# Nanobody substitutions against a Planctomycetota zinc finger CHC2-type domain-containing protein

Target, a zinc finger CHC2-type domain-containing protein from Planctomycetota (possibly one domain of it): MPGLDFQLVREQVAMRDVLQLLQFEAVFRRGDQWRGPCPVHGSRSPRSRSFSVDVRLGRYHCFSCGSRGNTLELWAAVNDKSVFAAAVELCELLRVEIPWVTRW

Starting nanobody (VHH), numbered sequentially along the chain: QVQLVESGGGLVRTGGSLRLSCAASGSISKKVITKWYRQAPGLQREWIATIVNNEFTRYASSVEGRFTGSRENEETVYLYLNNLEPEDTAVYYCEVLEIGKRNTYWGQGTQVTVSS

Modelled complex:
């Protein structure tokens, strides 16, 4: 497989869009900091606040399961995919051109 | 085990309309994403739409403005095909992705034929 420009993918894939694809419902919002049930480990309570996300910076951390990362890593963790596969799938779902790079 | 059935295809004149459906049988997750593809004879399969819910949909440029998707529930999605052209002739497929699971499902396809 050809490689990806992961920085370009992250610039085109906003955390808000990833959260919409995950159908995430925040239970608490303070500015760009949102909290709610963790989509990675699958919080059972809809009122859980274990998952924290900064929607502007595109970073998340679950204080219960310890999962953390950026938009691509979130999609990868939730759907049990490599970061490469997550980037490709997110680009397809969000209609973002895949920034292929030549490795030669 | 989940099975998907596409239906609603048929023969229609240029400018006509059809409603396709993608229906899941069996137990399916409450959080799913449905994608539509089509494949014309001798061509590669083409993505045409993604439907998460009625507020989050995306379309290929070739069909944007003419095709509209809607979700009835986690089991059933519709794709409304309007202002059809002969170039829209293809077998139409849906694919369902269960969020948080490793499962995706495909249907058998439904034929759409657009005549002049």
């Amino acid at each position: 497989m050809p490689g990806l420009d992961f920085q370009l993918v992250r610039e085109q894939v906003a955390m808000r869009d990833v959260l919409q694809l995950l159908q995430f419902e925040a239970v608490f919002r303070r500015g760009d900091q949102w909290r709610g049930p963790c989509p990675v480990h699958g919080s059972r309570s809809p009122r859980s606040r274990s998952f924290s996300v900064d929607v502007r910076l595109g970073r998340y951390h679950c204080f219960s399961c310890g999962s953390r990362g950026n938009t691509l890593e979130l999609w990868a963790a939730v759907n049990d995919k490599s970061v490469f596969a997550a980037a490709v799938e997110l680009c397809e779902l969000l209609r973002v051109e895949i920034p292929w790079v030549t490795r030669w | 085990q989940v099975q998907l059935v596409e239906s609603g295809g048929g023969l229609v004149r240029t400018g006509g309309s059809l409603r396709l459906s993608c229906a899941a049988s069996g137990s399916i997750s409450k959080k799913v994403i449905t994608k539509w593809y089509r494949q014309a004879p001798g061509l590669q399969r083409e993505w045409i739409a993604t439907i998460v819910n009625n507020e989050f949909t995306r379309y290929a440029s070739s069909v944007e403005g003419r095709f509209t998707g809607s979700r009835e529930n986690e089991e059933t999605v519709y794709l409304y095909l309007n202002n059809l052209e002969p170039e829209d002739t293809a077998v139409y497929y849906c694919e369902v992705l269960e969020i948080g699971k490793r499962n995706t499902y495909w249907g058998q396809g439904t034929q759409v034929t657009v005549s002049s």

All structures and outcomes below were predicted by computation at the binding interface, and none was measured.

## Step 1: F56L

Scoring placed F56L, in CDR2, far below the starting design in predicted binding. Phe56 had packed against the target's helical residues Gln20, Leu21 and Leu94. Leucine kept the first two but no longer reached Leu94, and binder Ile33 lost its contact with Leu21. The smaller side chain probably covered this largely nonpolar patch less well than the ring, and Phe56 was retained.

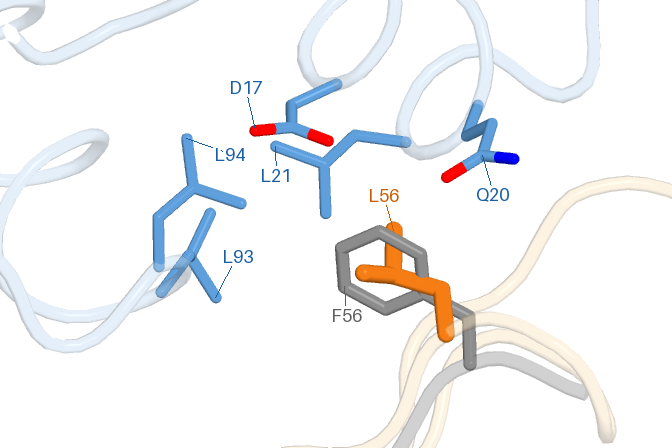
F56L beside target Gln20, Leu21 and Leu94, with the old side chain gray, the new one orange and target residues blue. These views use one predicted model apiece and draw its polar contacts as dashes; the text counts only contacts that most of the models share.

## Step 2: F56H

F56H, applied to the starting design, yielded a much looser predicted binder. The variant could not be placed reliably on the target, so its contacts were unknown. Histidine is aromatic but smaller and more polar than phenylalanine. Together with step 1, this suggested that the target's leucines favored a side chain both large and hydrophobic.

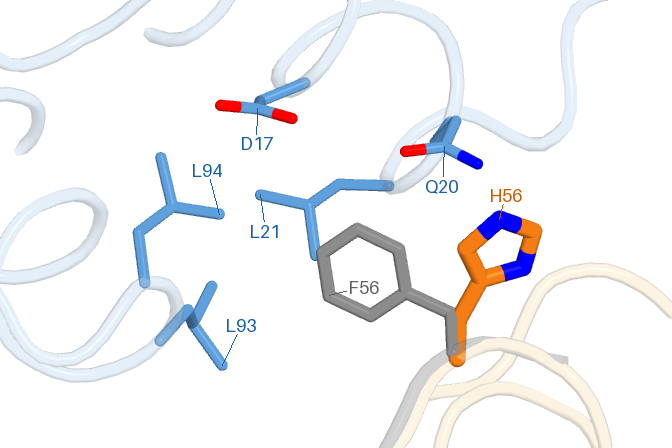
F56H laid onto the earlier design's pose, near target Gln20, Leu21 and Leu94.

## Step 3: N53T

The modelled interface after N53T, in CDR2, was plausibly more stable. Asn53 had made no consistent contact, whereas threonine packed against Gln23 in a target loop. Its branched, methyl-bearing side chain may have fitted better against the glutamine, which binder Lys31, Val32 and Val52 already engaged. N53T was carried forward, and this variant became the current lead.

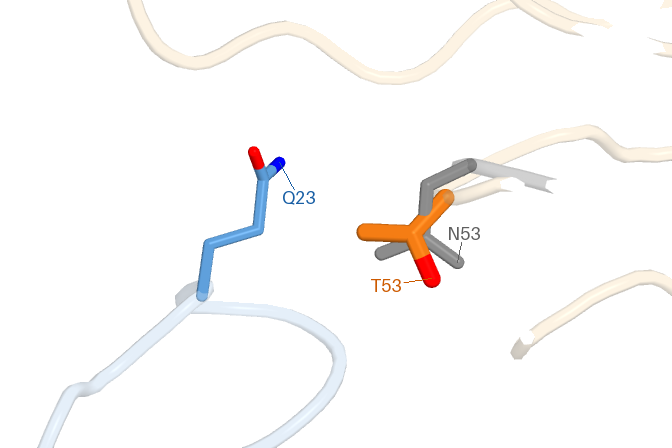
N53T beside target Gln23.

## Step 4: V32S

With V32S in CDR1, the target was predicted to be held about as tightly as by the current lead. Valine and serine both formed a hydrogen bond to target Gln23 through their backbone. Because that bond needed no side-chain atoms, exchanging a nonpolar group for a small polar one apparently mattered little. Val32 was kept.

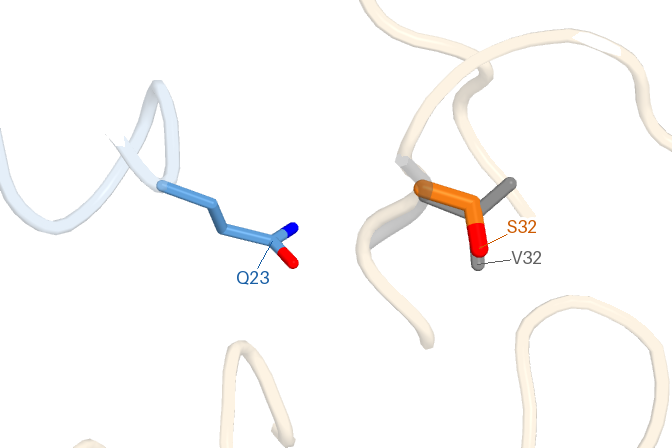
V32S beside target Gln23.

## Step 5: R102G

Scoring put R102G, in CDR3, roughly level with the current lead in predicted binding. Arg102 had packed against the target's loop residue Asp80 and formed a hydrogen bond to its backbone. Glycine only grazed Asn79. The arginine's contacts may have contributed little, as is common for flexible, charged side chains near solvent. The substitution was not adopted.

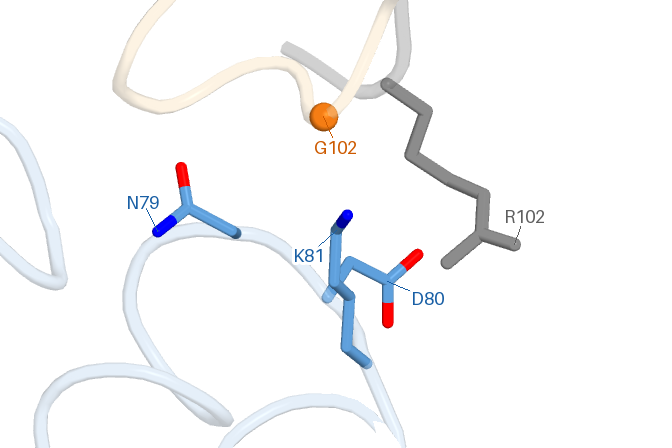
R102G near target Asn79, Asp80 and Lys81.

## Step 6: I99L

I99L, in CDR3, gave a predicted binder about equivalent to the current lead. Ile99 had rested against Trp75 in a target helix, and leucine contacted both Trp75 and Leu22. Meanwhile, binder Arg102 lost its hydrogen bond to the Asp80 backbone. The two aliphatic isomers seemed similarly suited to this hydrophobic surface, and Ile99 stayed.

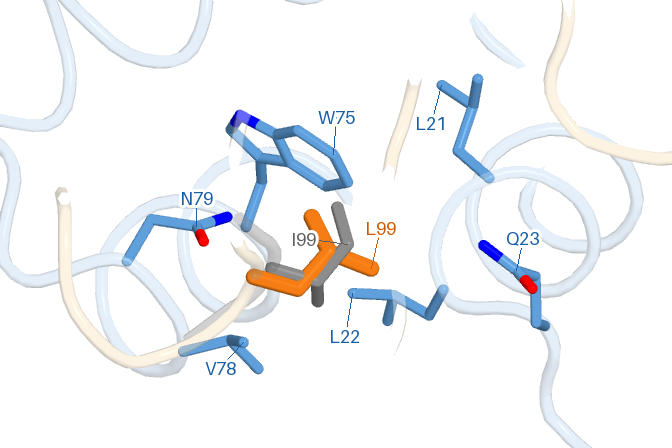
I99L near target Leu22, Trp75 and Asn79.

## Step 7: V32H

After V32H, the computed interface was plausibly as stable as before. Histidine preserved the bond that the Val32 backbone had made to target Gln23. Three quite different side chains had thus behaved alike, consistent with this CDR1 position contributing mainly through its main chain. The current lead was unchanged.

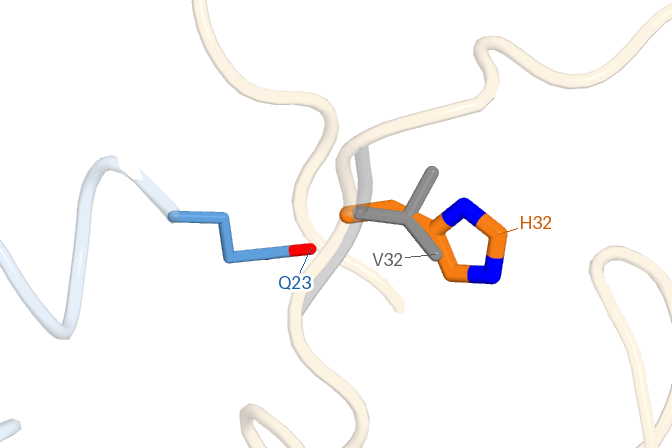
V32H beside target Gln23.

## Step 8: G100N

Were G100N adopted in CDR3, the target was expected to be held far more weakly. The backbone of Gly100 had formed a hydrogen bond with Asn79 in a target helix. Asparagine lost that bond and only brushed Pro39, Val40, Val78 and Asn79. Glycine permits close approach and unusual backbone angles, either of which the bond may have required. Gly100 was retained.

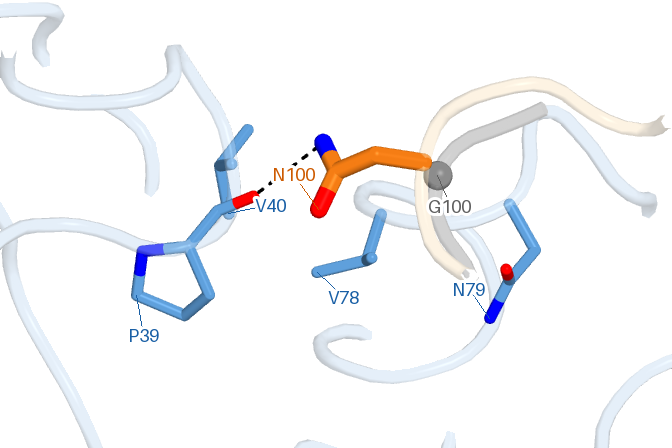
G100N near target Pro39, Val40, Val78 and Asn79.

## Step 9: L97F

Scoring ranked L97F, in CDR3, far beneath the current lead in predicted binding. Leu97 had made only marginal contact with target Glu89, while phenylalanine packed against Asn79. The contacts alone did not explain the decline, although a bulky ring may have crowded the polar residue that bonded to binder Gly100. Leu97 was kept.

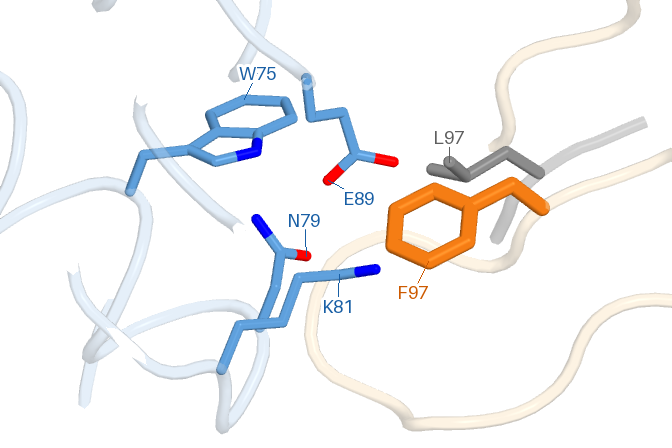
L97F near target Trp75, Asn79 and Glu89.

## Step 10: I99H

Applying I99H in CDR3 produced a much looser predicted binder. Where isoleucine had packed on target Trp75, histidine contacted Leu22, Trp75 and Val78, and formed hydrogen bonds to Asn79 and the Leu21 backbone. However, the bond between binder Gly100 and Asn79 disappeared. That loss, along with placing a polar ring on a hydrophobic surface that had accepted leucine, probably outweighed the new contacts. Ile99 remained.

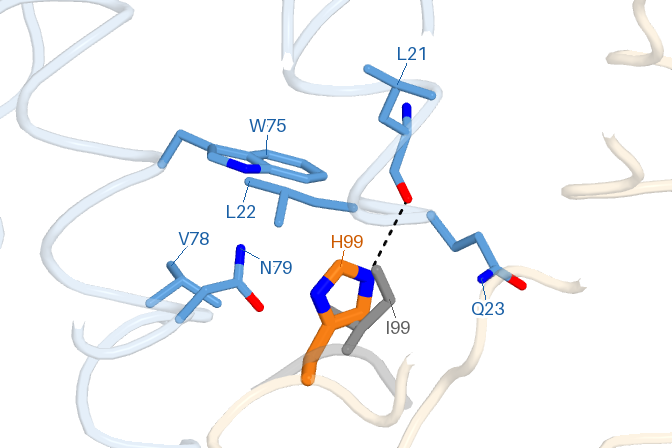
I99H among target Leu21, Leu22, Trp75, Val78 and Asn79.

## Step 11: G100L

The modelled interface after G100L was plausibly far less stable. Leucine lacked glycine's backbone bond to target Asn79 and made only glancing contact with Pro39 and Val78. New packing of binder Arg102 on Asn79 did not compensate. Since polar and nonpolar replacements had both fared poorly, this CDR3 position appeared to favor having no side chain, and glycine stayed.

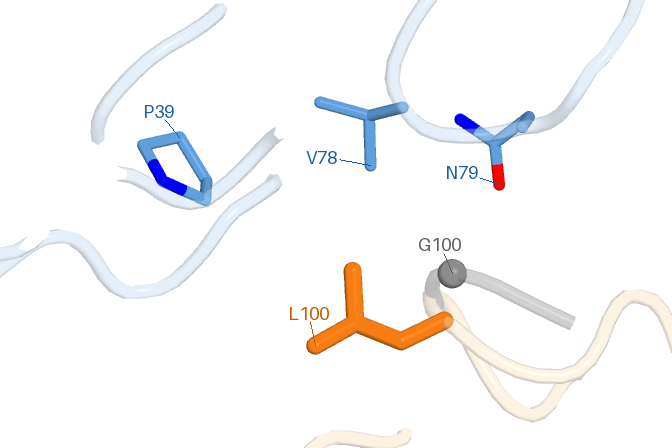
G100L near target Pro39, Val78 and Asn79.

## Step 12: K31Y

With K31Y in CDR1, the predicted hold on the target was much weaker. Lys31 had both packed against target Gln23 and formed a hydrogen bond to its backbone. Tyrosine preserved only the packing. Its rigid ring presumably could not position a donor as the long, flexible lysine had done, so Lys31 was retained.

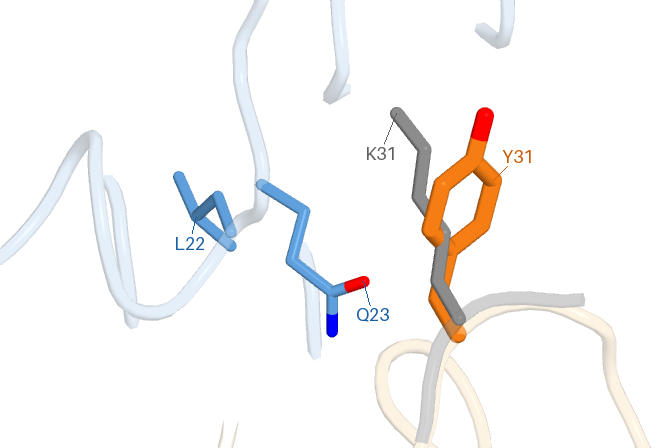
K31Y beside target Leu22 and Gln23.

## Step 13: K31L

Scoring set K31L far below the current lead in predicted binding. Leucine still lay against target Gln23, but its side chain had no donor to replace lysine's bond to the backbone. Both replacements at position 31 had kept the packing and lost that bond, which pointed to the polar interaction as lysine's main contribution. The substitution was discarded.

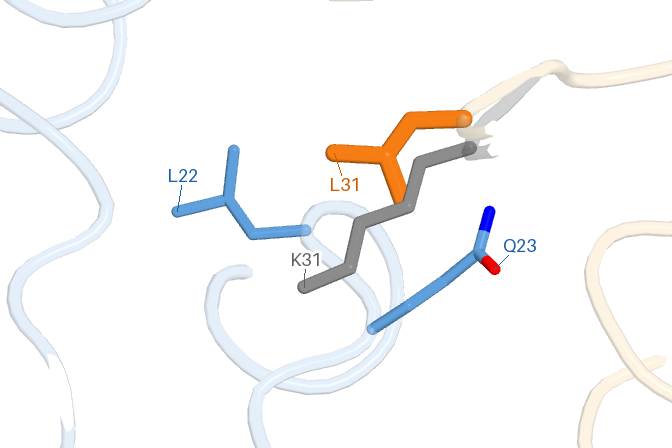
K31L beside target Leu22 and Gln23.

## Step 14: R58F

R58F, applied in CDR2, yielded a tighter predicted binder. Arg58 had packed against Arg95 in a target loop, bringing two positive charges together. Phenylalanine kept that contact and added Leu94, while binder Phe56 gained contact with Asp17. The ring probably relieved charge repulsion and extended the hydrophobic cover over Leu94. R58F joined N53T in the current lead.

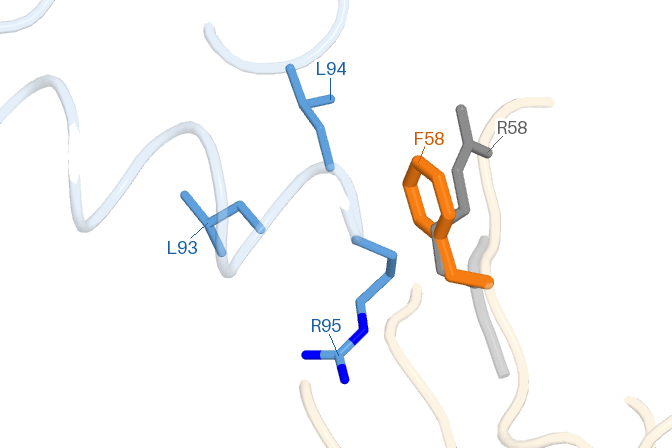
R58F beside target Leu93, Leu94 and Arg95.

## Step 15: K30N

The computed interface after K30N, in CDR1, was plausibly about as stable as that of the current lead. Lys30 had just skimmed target Gln23, and asparagine made no persistent contact. Binder Arg102 also stopped packing on Asp80, in keeping with the minor role suggested by step 5. Position 30 appeared peripheral, and lysine was left in place.

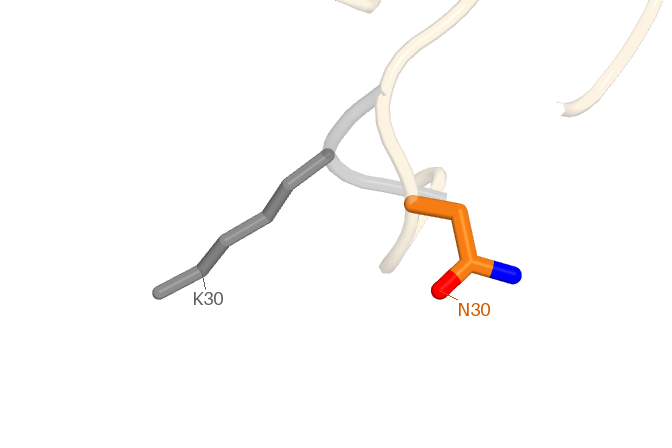
K30N, with the old binder laid onto the new pose and no target residue close enough to be drawn.

## Step 16: V52H

Were V52H introduced in CDR2, the target was expected to be held much more weakly. Val52 had packed against target Leu21 and Gln23. The histidine variant gave no dependable binding pose, so the cause remained uncertain. A larger, polar ring may not have fitted the space occupied by the compact valine, which was retained.

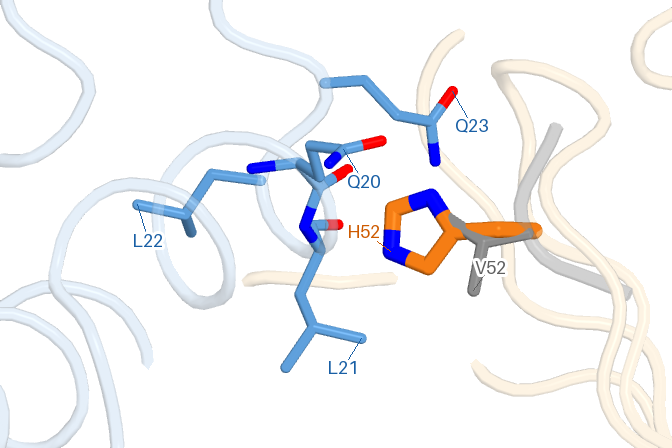
V52H laid onto the earlier design's pose, near target Leu21 and Gln23.

## Final design and target preferences

The best design, from step 14, carried N53T and R58F. Its interface was modelled with confidence, and its predicted binding was far better than that of the starting design.

Final sequence: QVQLVESGGGLVRTGGSLRLSCAASGSISKKVITKWYRQAPGLQREWIATIVTNEFTFYASSVEGRFTGSRENEETVYLYLNNLEPEDTAVYYCEVLEIGKRNTYWGQGTQVTVSS

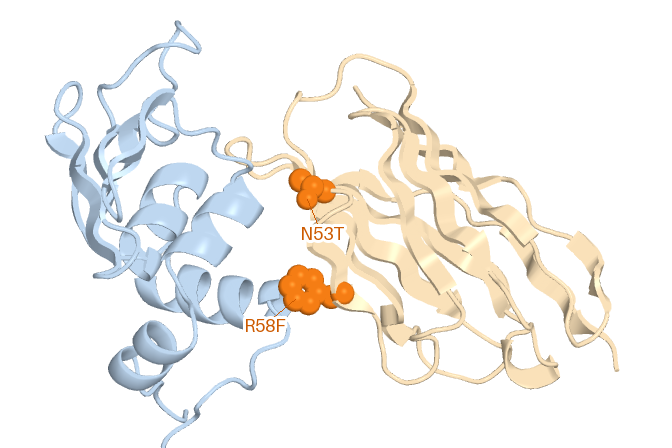
The final complex, with the target pale blue, the binder pale orange and side chains that differ from the start as orange spheres.

The predictions favored hydrophobic cover from CDR2: phenylalanine at position 56 over target Leu21 and Leu94, phenylalanine at 58 against Leu94 and Arg95, and compact valine at 52. Around target Gln23, they favored threonine at 53 and the hydrogen-bonding lysine at 31. In CDR3, they favored glycine at 100, bonded to target Asn79, with isoleucine or leucine at 99. Binder Ile33 and Trp47 packed on target Leu93 and Arg95, respectively, but were not varied. Positions 30, 32 and 102 tolerated the replacements tried.

The predictions argued against histidine at 52, 56 or 99, leucine at 56, phenylalanine at 97, and arginine at 58 facing target Arg95. They also disfavored every substitution that cost the hydrogen bond of Lys31 or Gly100, even when new contacts formed.